Interviewer: The target is the RES domain-containing protein from Balneolaceae, and the binder is a nanobody.
Target sequence: MEVFRITKSSYSRDLNGEGARRHGGRWNAVGTPMLYTSEHESLAALEVLAHISLASAPDDLALVAIHIPNPGKPRIIRPEQLPDHWRSYPASDELAEMGTQWIQSQDSLLLKVPSVLIPSEWNILINPGHPDFDTIDIREVRPFQFDDRLRN
Starting nanobody, numbered straight along the chain: QVQLQESGGGLVQPGGSLRLSCSASGSISNILFLGWYRQALGKQRELVANIAIDGSTNYIDSVKGRFTISRDNAKNMVYLQMNSLKPEDTAVYFCNALGVLRVRSLKFKSYWGQGTQVTVSS

In silico complex, binder last:
């Protein structure tokens, strides 16, 4: 199984979920490490683009392809199981609590969640504290740039 | 298909204020950014401000501290509050939306309003 993440080149080798631990995210409380990835490169790019200023888009982004040899049985959260406001901005604390409890449970290596941007597609959350985490590896790291027409 | 309609332009004295509004309708579920561009006579169209789906904002340096962009997701509206207006702010102001046309190939499309004239003169 392969999953994808776009981040600054300086962080491209960091799989420990430290950024999410420090800042919190949609699916994790502050203090809980979580590695956010996407099922597709295009979805990973879209997730980054939703936060970037088009006028000052970074030129130091990297695509990270992560290989998961033993994904097991991922936990899946379907849109029907989520509160009505699950796509809101700012993010609901309910989602962060759900993801944090999943991390703490050690239930699975992977959690599949719907993308707020494209709800029919999946983001893949990885528990850095799971026993099988050390089996995952980086398949590829390469420079990533958005199309120049988006930089205005 | 997205349709954008601007309002709120007009004539104002230097130091004055205007609030531009833009109503978005149509297939808006894939819109990443809403924003404002302007085009002064004889110049290229330039970004003024945009706001991402997560509420993150961006401004060009010449308007920082004077202009404020905001969005109302429930009403599908974007606003530009323009304070301390200067003659160099005179332009046609366009509402813009950047949407995803095809996710897998990262194809995007810009949608544009008709524009509203802002004139700052003594």
No binding has been measured here; every structure and every effect is a prediction. The first round makes one mutation in CDR3, V103W. What does it do?

Designer: It is predicted to be harmful, so the parent sequence stays as it is. Neither V103 nor W103 has a modelled position I can trust, so the contacts can't explain the result. All we can say is that tryptophan is much larger than valine.

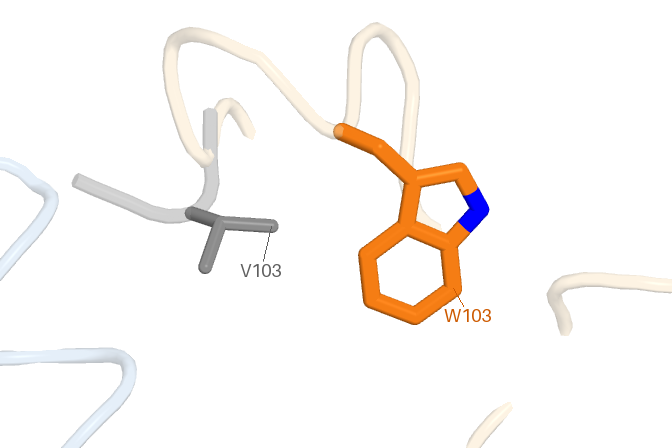
Close-up of V103W, with the old side chain in gray, the new one in orange and blue reserved for target residues, none of which is close enough to be drawn; the old binder is laid onto the new pose. The close-ups each come from a single predicted structure, whose polar contacts are dashed; the description keeps to bonds found in a majority of the models.

Interviewer: Next come three mutations together: F33W in CDR1, with A52Y and I53W in CDR2. How do they fare?

Designer: A predicted loss, and none of them is kept. All three bring in large aromatic side chains, and A52Y makes the biggest jump, from a very small residue. Crowding is possible, but without a dependable pose before or after, that is a guess about the group and not about any one member.

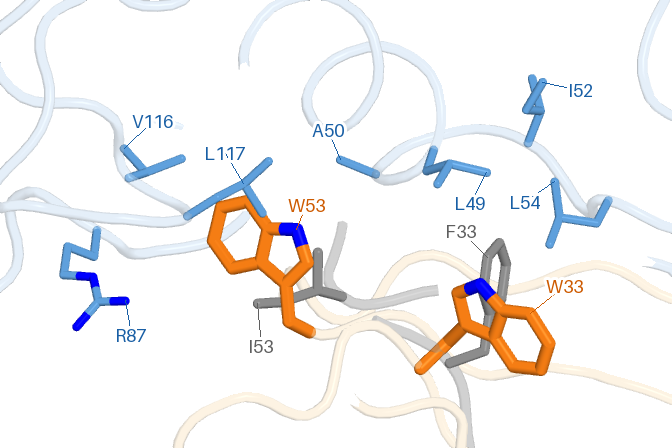
Close-up of F33W and I53W, with target residues L49, A50, I52, L54, R87, V116 and L117.

Interviewer: Now F108W by itself, late in CDR3. One aromatic replaces another. Does that matter?

Designer: It is expected to reduce affinity, so F108 remains. The change keeps the aromatic character but adds size and an NH group. The model gives no reliable contacts for either residue, so the cause stays open.

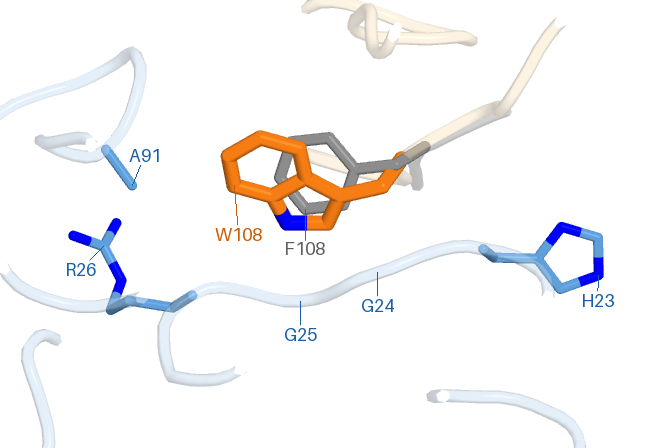
Close-up of F108W, with the old binder laid onto the new pose and target residues H23, G24, G25, R26 and A91.

Interviewer: F108W returns in the next round, joined by L32I in CDR1 and D54S in CDR2. Does the company help?

Designer: No, the trio is predicted to be damaging, and the parent sequence is unchanged. F108W also loses alone, so it may contribute here. L32I only reshapes a greasy side chain, while D54S removes a negative charge. With no trustworthy pose, their shares can't be separated.

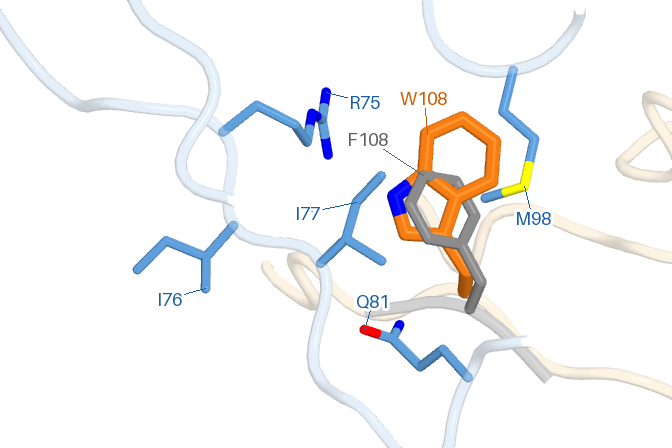
Close-up of F108W in the triple mutant, with the old binder laid onto the new pose and target residues R75, I76, I77, Q81 and M98.

Interviewer: Back to a single mutation: S56F in CDR2, a small polar residue exchanged for a large aromatic one.

Designer: This one is predicted to be advantageous, and F56 joins the parent sequence. S56 had no dependable placement. F56 is modelled resting against the target's H51, and a broad aromatic surface probably suits that neighbor better than a small hydroxyl does.

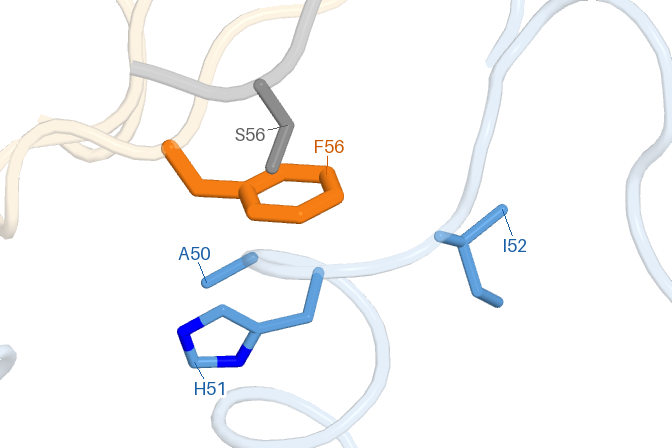
Close-up of S56F, with target residues A50, H51 and I52.

Interviewer: The following round stays in CDR2 and changes three residues: D54V, F56Y and N58L.

Designer: A predicted loss, so all three are dropped. In the parent sequence, D54 hydrogen-bonds to the target's H51, and N58's side chain hydrogen-bonds to the backbone of I52 while touching S53. Valine and leucine side chains can't form hydrogen bonds, which plausibly hurts. F56Y adds only a hydroxyl to the ring that lies on H51, and its share is unknown. The variant's own pose is unreliable.

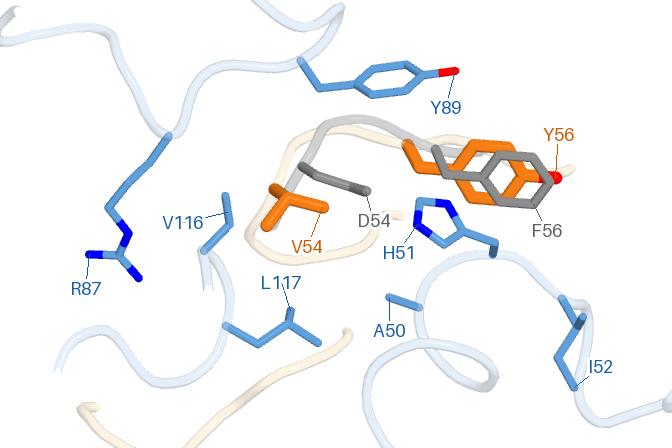
Close-up of D54V and F56Y, with target residues A50, H51, I52, R87, Y89, V116 and L117.

Interviewer: G55S is next, alone, between D54 and F56. It adds just a small side chain.

Designer: Even so, it is expected to reduce affinity, and G55 stays. The glycine only grazes the target's Y89, so little direct contact is at stake. Glycine is unusually flexible, and any side chain limits that freedom; this may be the problem, though S55 has no firm modelled position to confirm it.

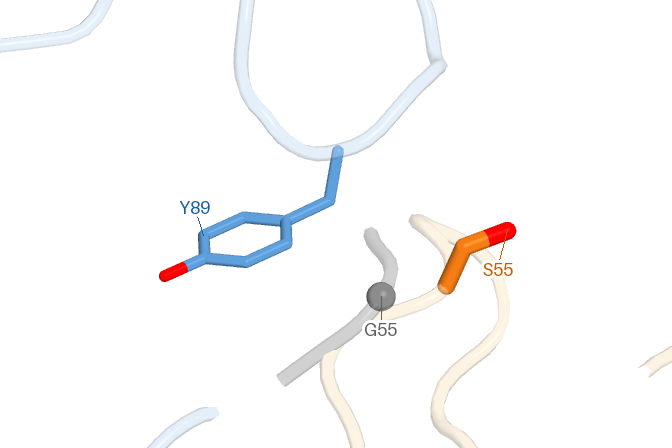
Close-up of G55S, with target residue Y89.

Interviewer: Three mutations now, spread over all three loops: F33H in CDR1, N58D in CDR2 and K109E in CDR3.

Designer: Together they bring a predicted gain, and all three are carried forward. F33 lay against L49 and A50. H33 instead hydrogen-bonds to the backbone of L49 and I52 and touches S53 and L54. D58 keeps contact with S53 and gains a hydrogen bond to the target's S56, but gives up the one to I52's backbone. Position 109 has no steady contact either way. The pose also shifts, bringing I53 against A50 and Y89, so the credit can't be divided.

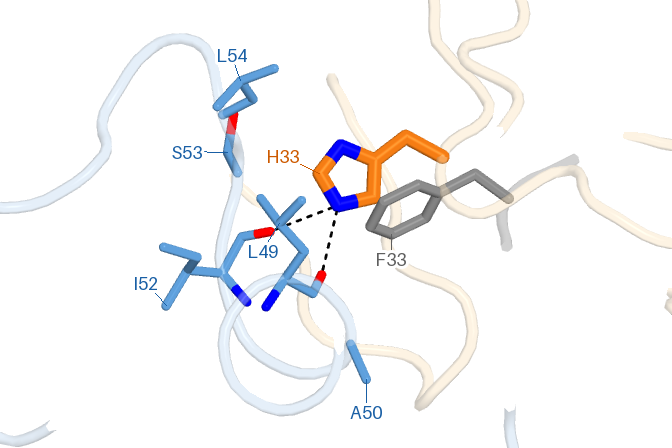
Close-up of F33H, with target residues L49, A50, I52, S53 and L54.

Interviewer: Position 33 changes again, to lysine: H33K, together with L98I and L106G in CDR3.

Designer: The set is predicted to be harmful, and the parent sequence keeps H33, L98 and L106. K33 still hydrogen-bonds to the backbone of L49 and I52. I98 keeps L54 and adds L150. The clearest local loss is at 106, where leucine covers S42, A45 and L46 but glycine, with no side chain, only brushes S42. That may weigh heavily, although the pose moves and I53 also leaves A50 and Y89.

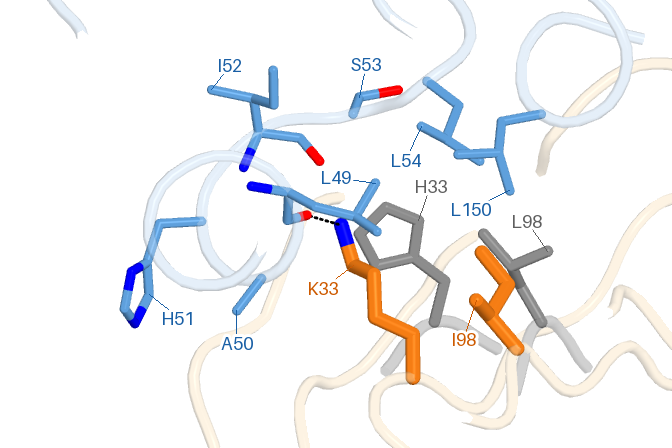
Close-up of H33K and L98I, with target residues L49, A50, H51, I52, S53, L54 and L150.

Interviewer: What about D54L and D58T in CDR2, combined with R104H in CDR3?

Designer: A predicted loss; none is kept. L54 retains contact with A50 but loses the hydrogen bond to H51. T58 still touches S53 without the bond to the target's S56. R104 has a salt bridge with E121 and a hydrogen bond to H40, whereas H104 merely skims S42 and E121. The likely common thread is lost polar and charged pairing, though the round can't say which loss counts most.

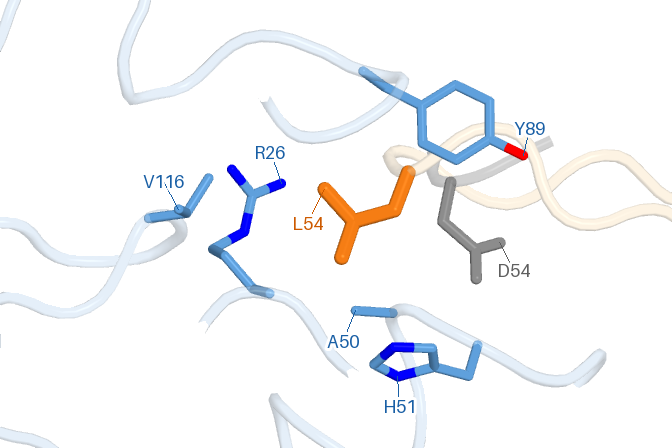
Close-up of D54L, with target residues R26, A50, H51, Y89 and V116.

Interviewer: The next pair is D54Y in CDR2 and F108E in CDR3. One removes a negative charge and the other adds one.

Designer: The predicted loss is large, and both are rejected. D54 was hydrogen-bonded to H51, and F108 was set against L46, L49 and L150. A charged glutamate is a poor match for those three leucines, which probably contributes. The variant has no credible pose, so the two effects can't be split.

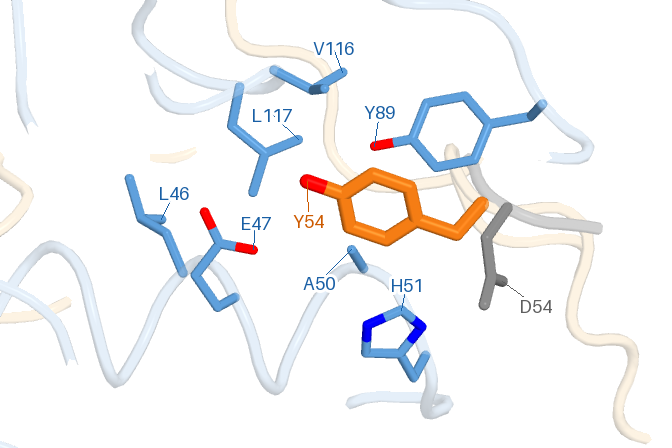
Close-up of D54Y, with the variant laid onto the earlier design's pose and target residues L46, E47, A50, H51, Y89, V116 and L117.

Interviewer: Now a greasy set: H33L in CDR1, with L98I and F108L in CDR3.

Designer: This is expected to enhance affinity, and all three enter the parent sequence. L33 gives up H33's hydrogen bonds and lies against L49 and A50, a plausible match of greasy surfaces. I98 only skims L150, and L108 keeps L150 while leaving L46 and L49. The pose shifts too, placing L32 against A50 and L117, so the gain belongs to the group.

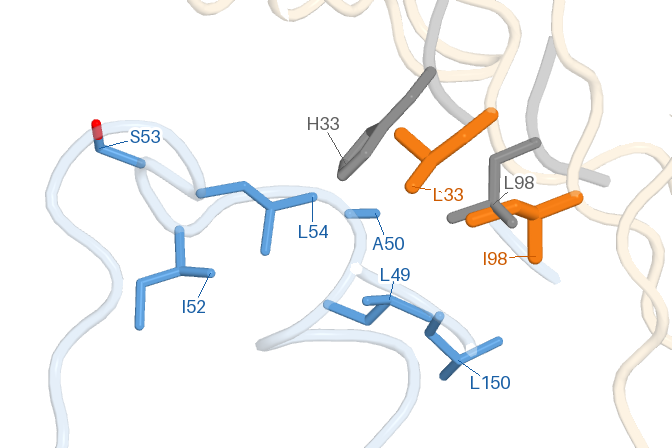
Close-up of H33L and L98I, with target residues L49, A50, I52, S53, L54 and L150.

Interviewer: Then L32Q in CDR1 with G55V and D58K in CDR2?

Designer: Damaging, by a wide predicted margin, so L32, G55 and D58 stay. L32 sits on L49, A50 and L117, where a polar glutamine is a weaker match. D58 hydrogen-bonds to S53 and to the backbone of L54, and lysine reverses its charge. G55 only grazes Y89. Any of these could matter, and the variant's pose is too uncertain to choose.

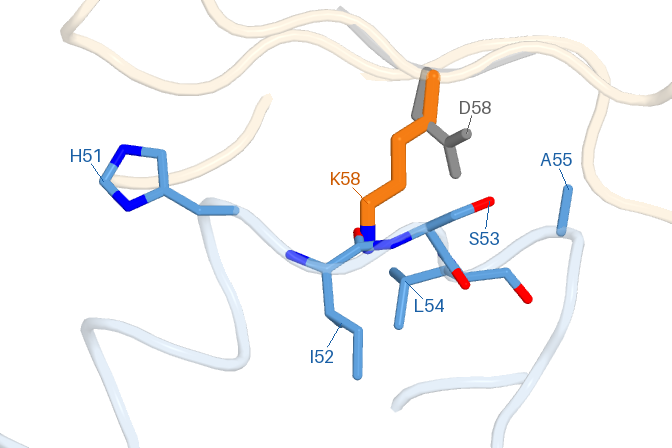
Close-up of D58K, with the variant laid onto the earlier design's pose and target residues H51, I52, S53, L54 and A55.

Interviewer: F56W and V103H come next, one in CDR2 and one in CDR3.

Designer: Another large predicted loss, and neither is adopted. F56 rests on H51 and Y89. V103 touches I118 and E121, and its backbone hydrogen-bonds to S42. Both replacements are bulkier, so crowding is a reasonable suspicion, but there is no reliable variant pose to test it.

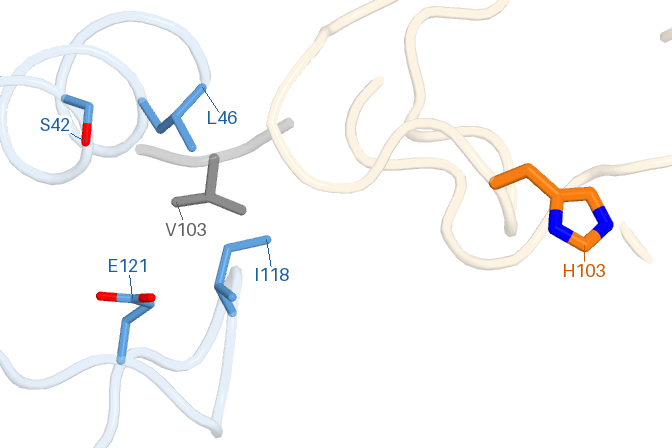
Close-up of V103H, with the variant laid onto the earlier design's pose and target residues S42, L46, I118 and E121.

Interviewer: And I53V in CDR2 with G99E in CDR3?

Designer: The pair is predicted to be helpful, and both are kept. The contacts don't show why: V53 stays against L117 just as I53 did, and position 99 has no steady target contact before or after.

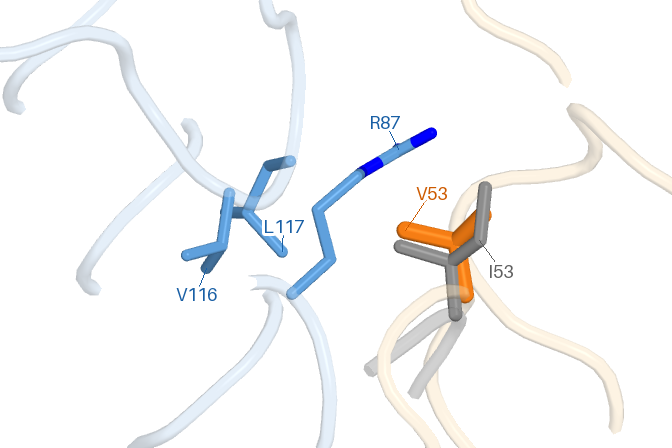
Close-up of I53V, with target residues R87, V116 and L117.

Interviewer: So which design stands as the overall best?

Designer: The one from this round, with S56F, F33L, N58D, K109E, L98I, F108L, I53V and G99E. It has a large predicted gain over the starting nanobody and, unlike it, a confidently modelled interface.
Best design: QVQLQESGGGLVQPGGSLRLSCSASGSISNILLLGWYRQALGKQRELVANIAVDGFTDYIDSVKGRFTISRDNAKNMVYLQMNSLKPEDTAVYFCNAIEVLRVRSLKLESYWGQGTQVTVSS

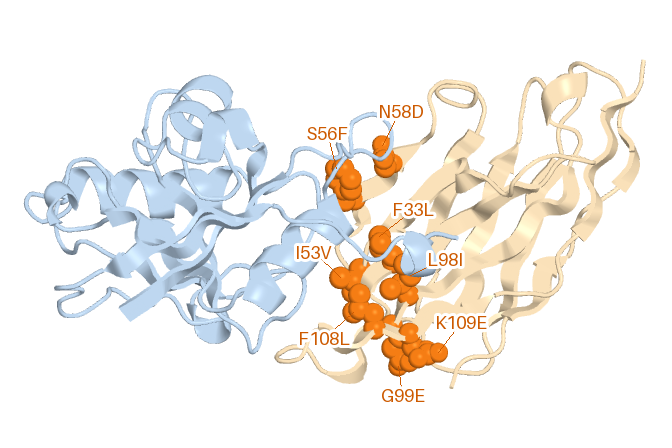
The whole complex, with the target in pale blue, the binder in pale orange and the side chains that differ from the start as orange spheres.

Interviewer: What does this target want from a binder?

Designer: The predictions favor greasy side chains of moderate size facing its leucine-rich surface. L32 and L33 meet L49, L106 covers S42, A45 and L46, and L108 reaches L150. At 108, tryptophan loses even alone, and glutamate loses in a pair.

In CDR2, they favor acids at 54 and 58. D54 pairs with R26 and H51, and D58 hydrogen-bonds to S53 and L54's backbone. Every replacement tried for either aspartate sits in a losing round, always with other mutations. Phenylalanine is favored at 56, against H51 and Y89; tyrosine and tungsten-sized bulk such as tryptophan appear only in losing combinations. Glycine is favored at 55, where serine loses alone.

In CDR3, R104 is worth keeping for its salt bridge with E121 and its hydrogen bond to H40, though its one replacement was tested in company. V103 fits beside I118 and E121, and tryptophan there loses alone.

What to avoid, then, is extra bulk at 103 and 108, any side chain at 55, and, more tentatively, the loss of charge at 54, 58 or 104. The benefits of I53V, G99E and K109E remain unexplained by contacts.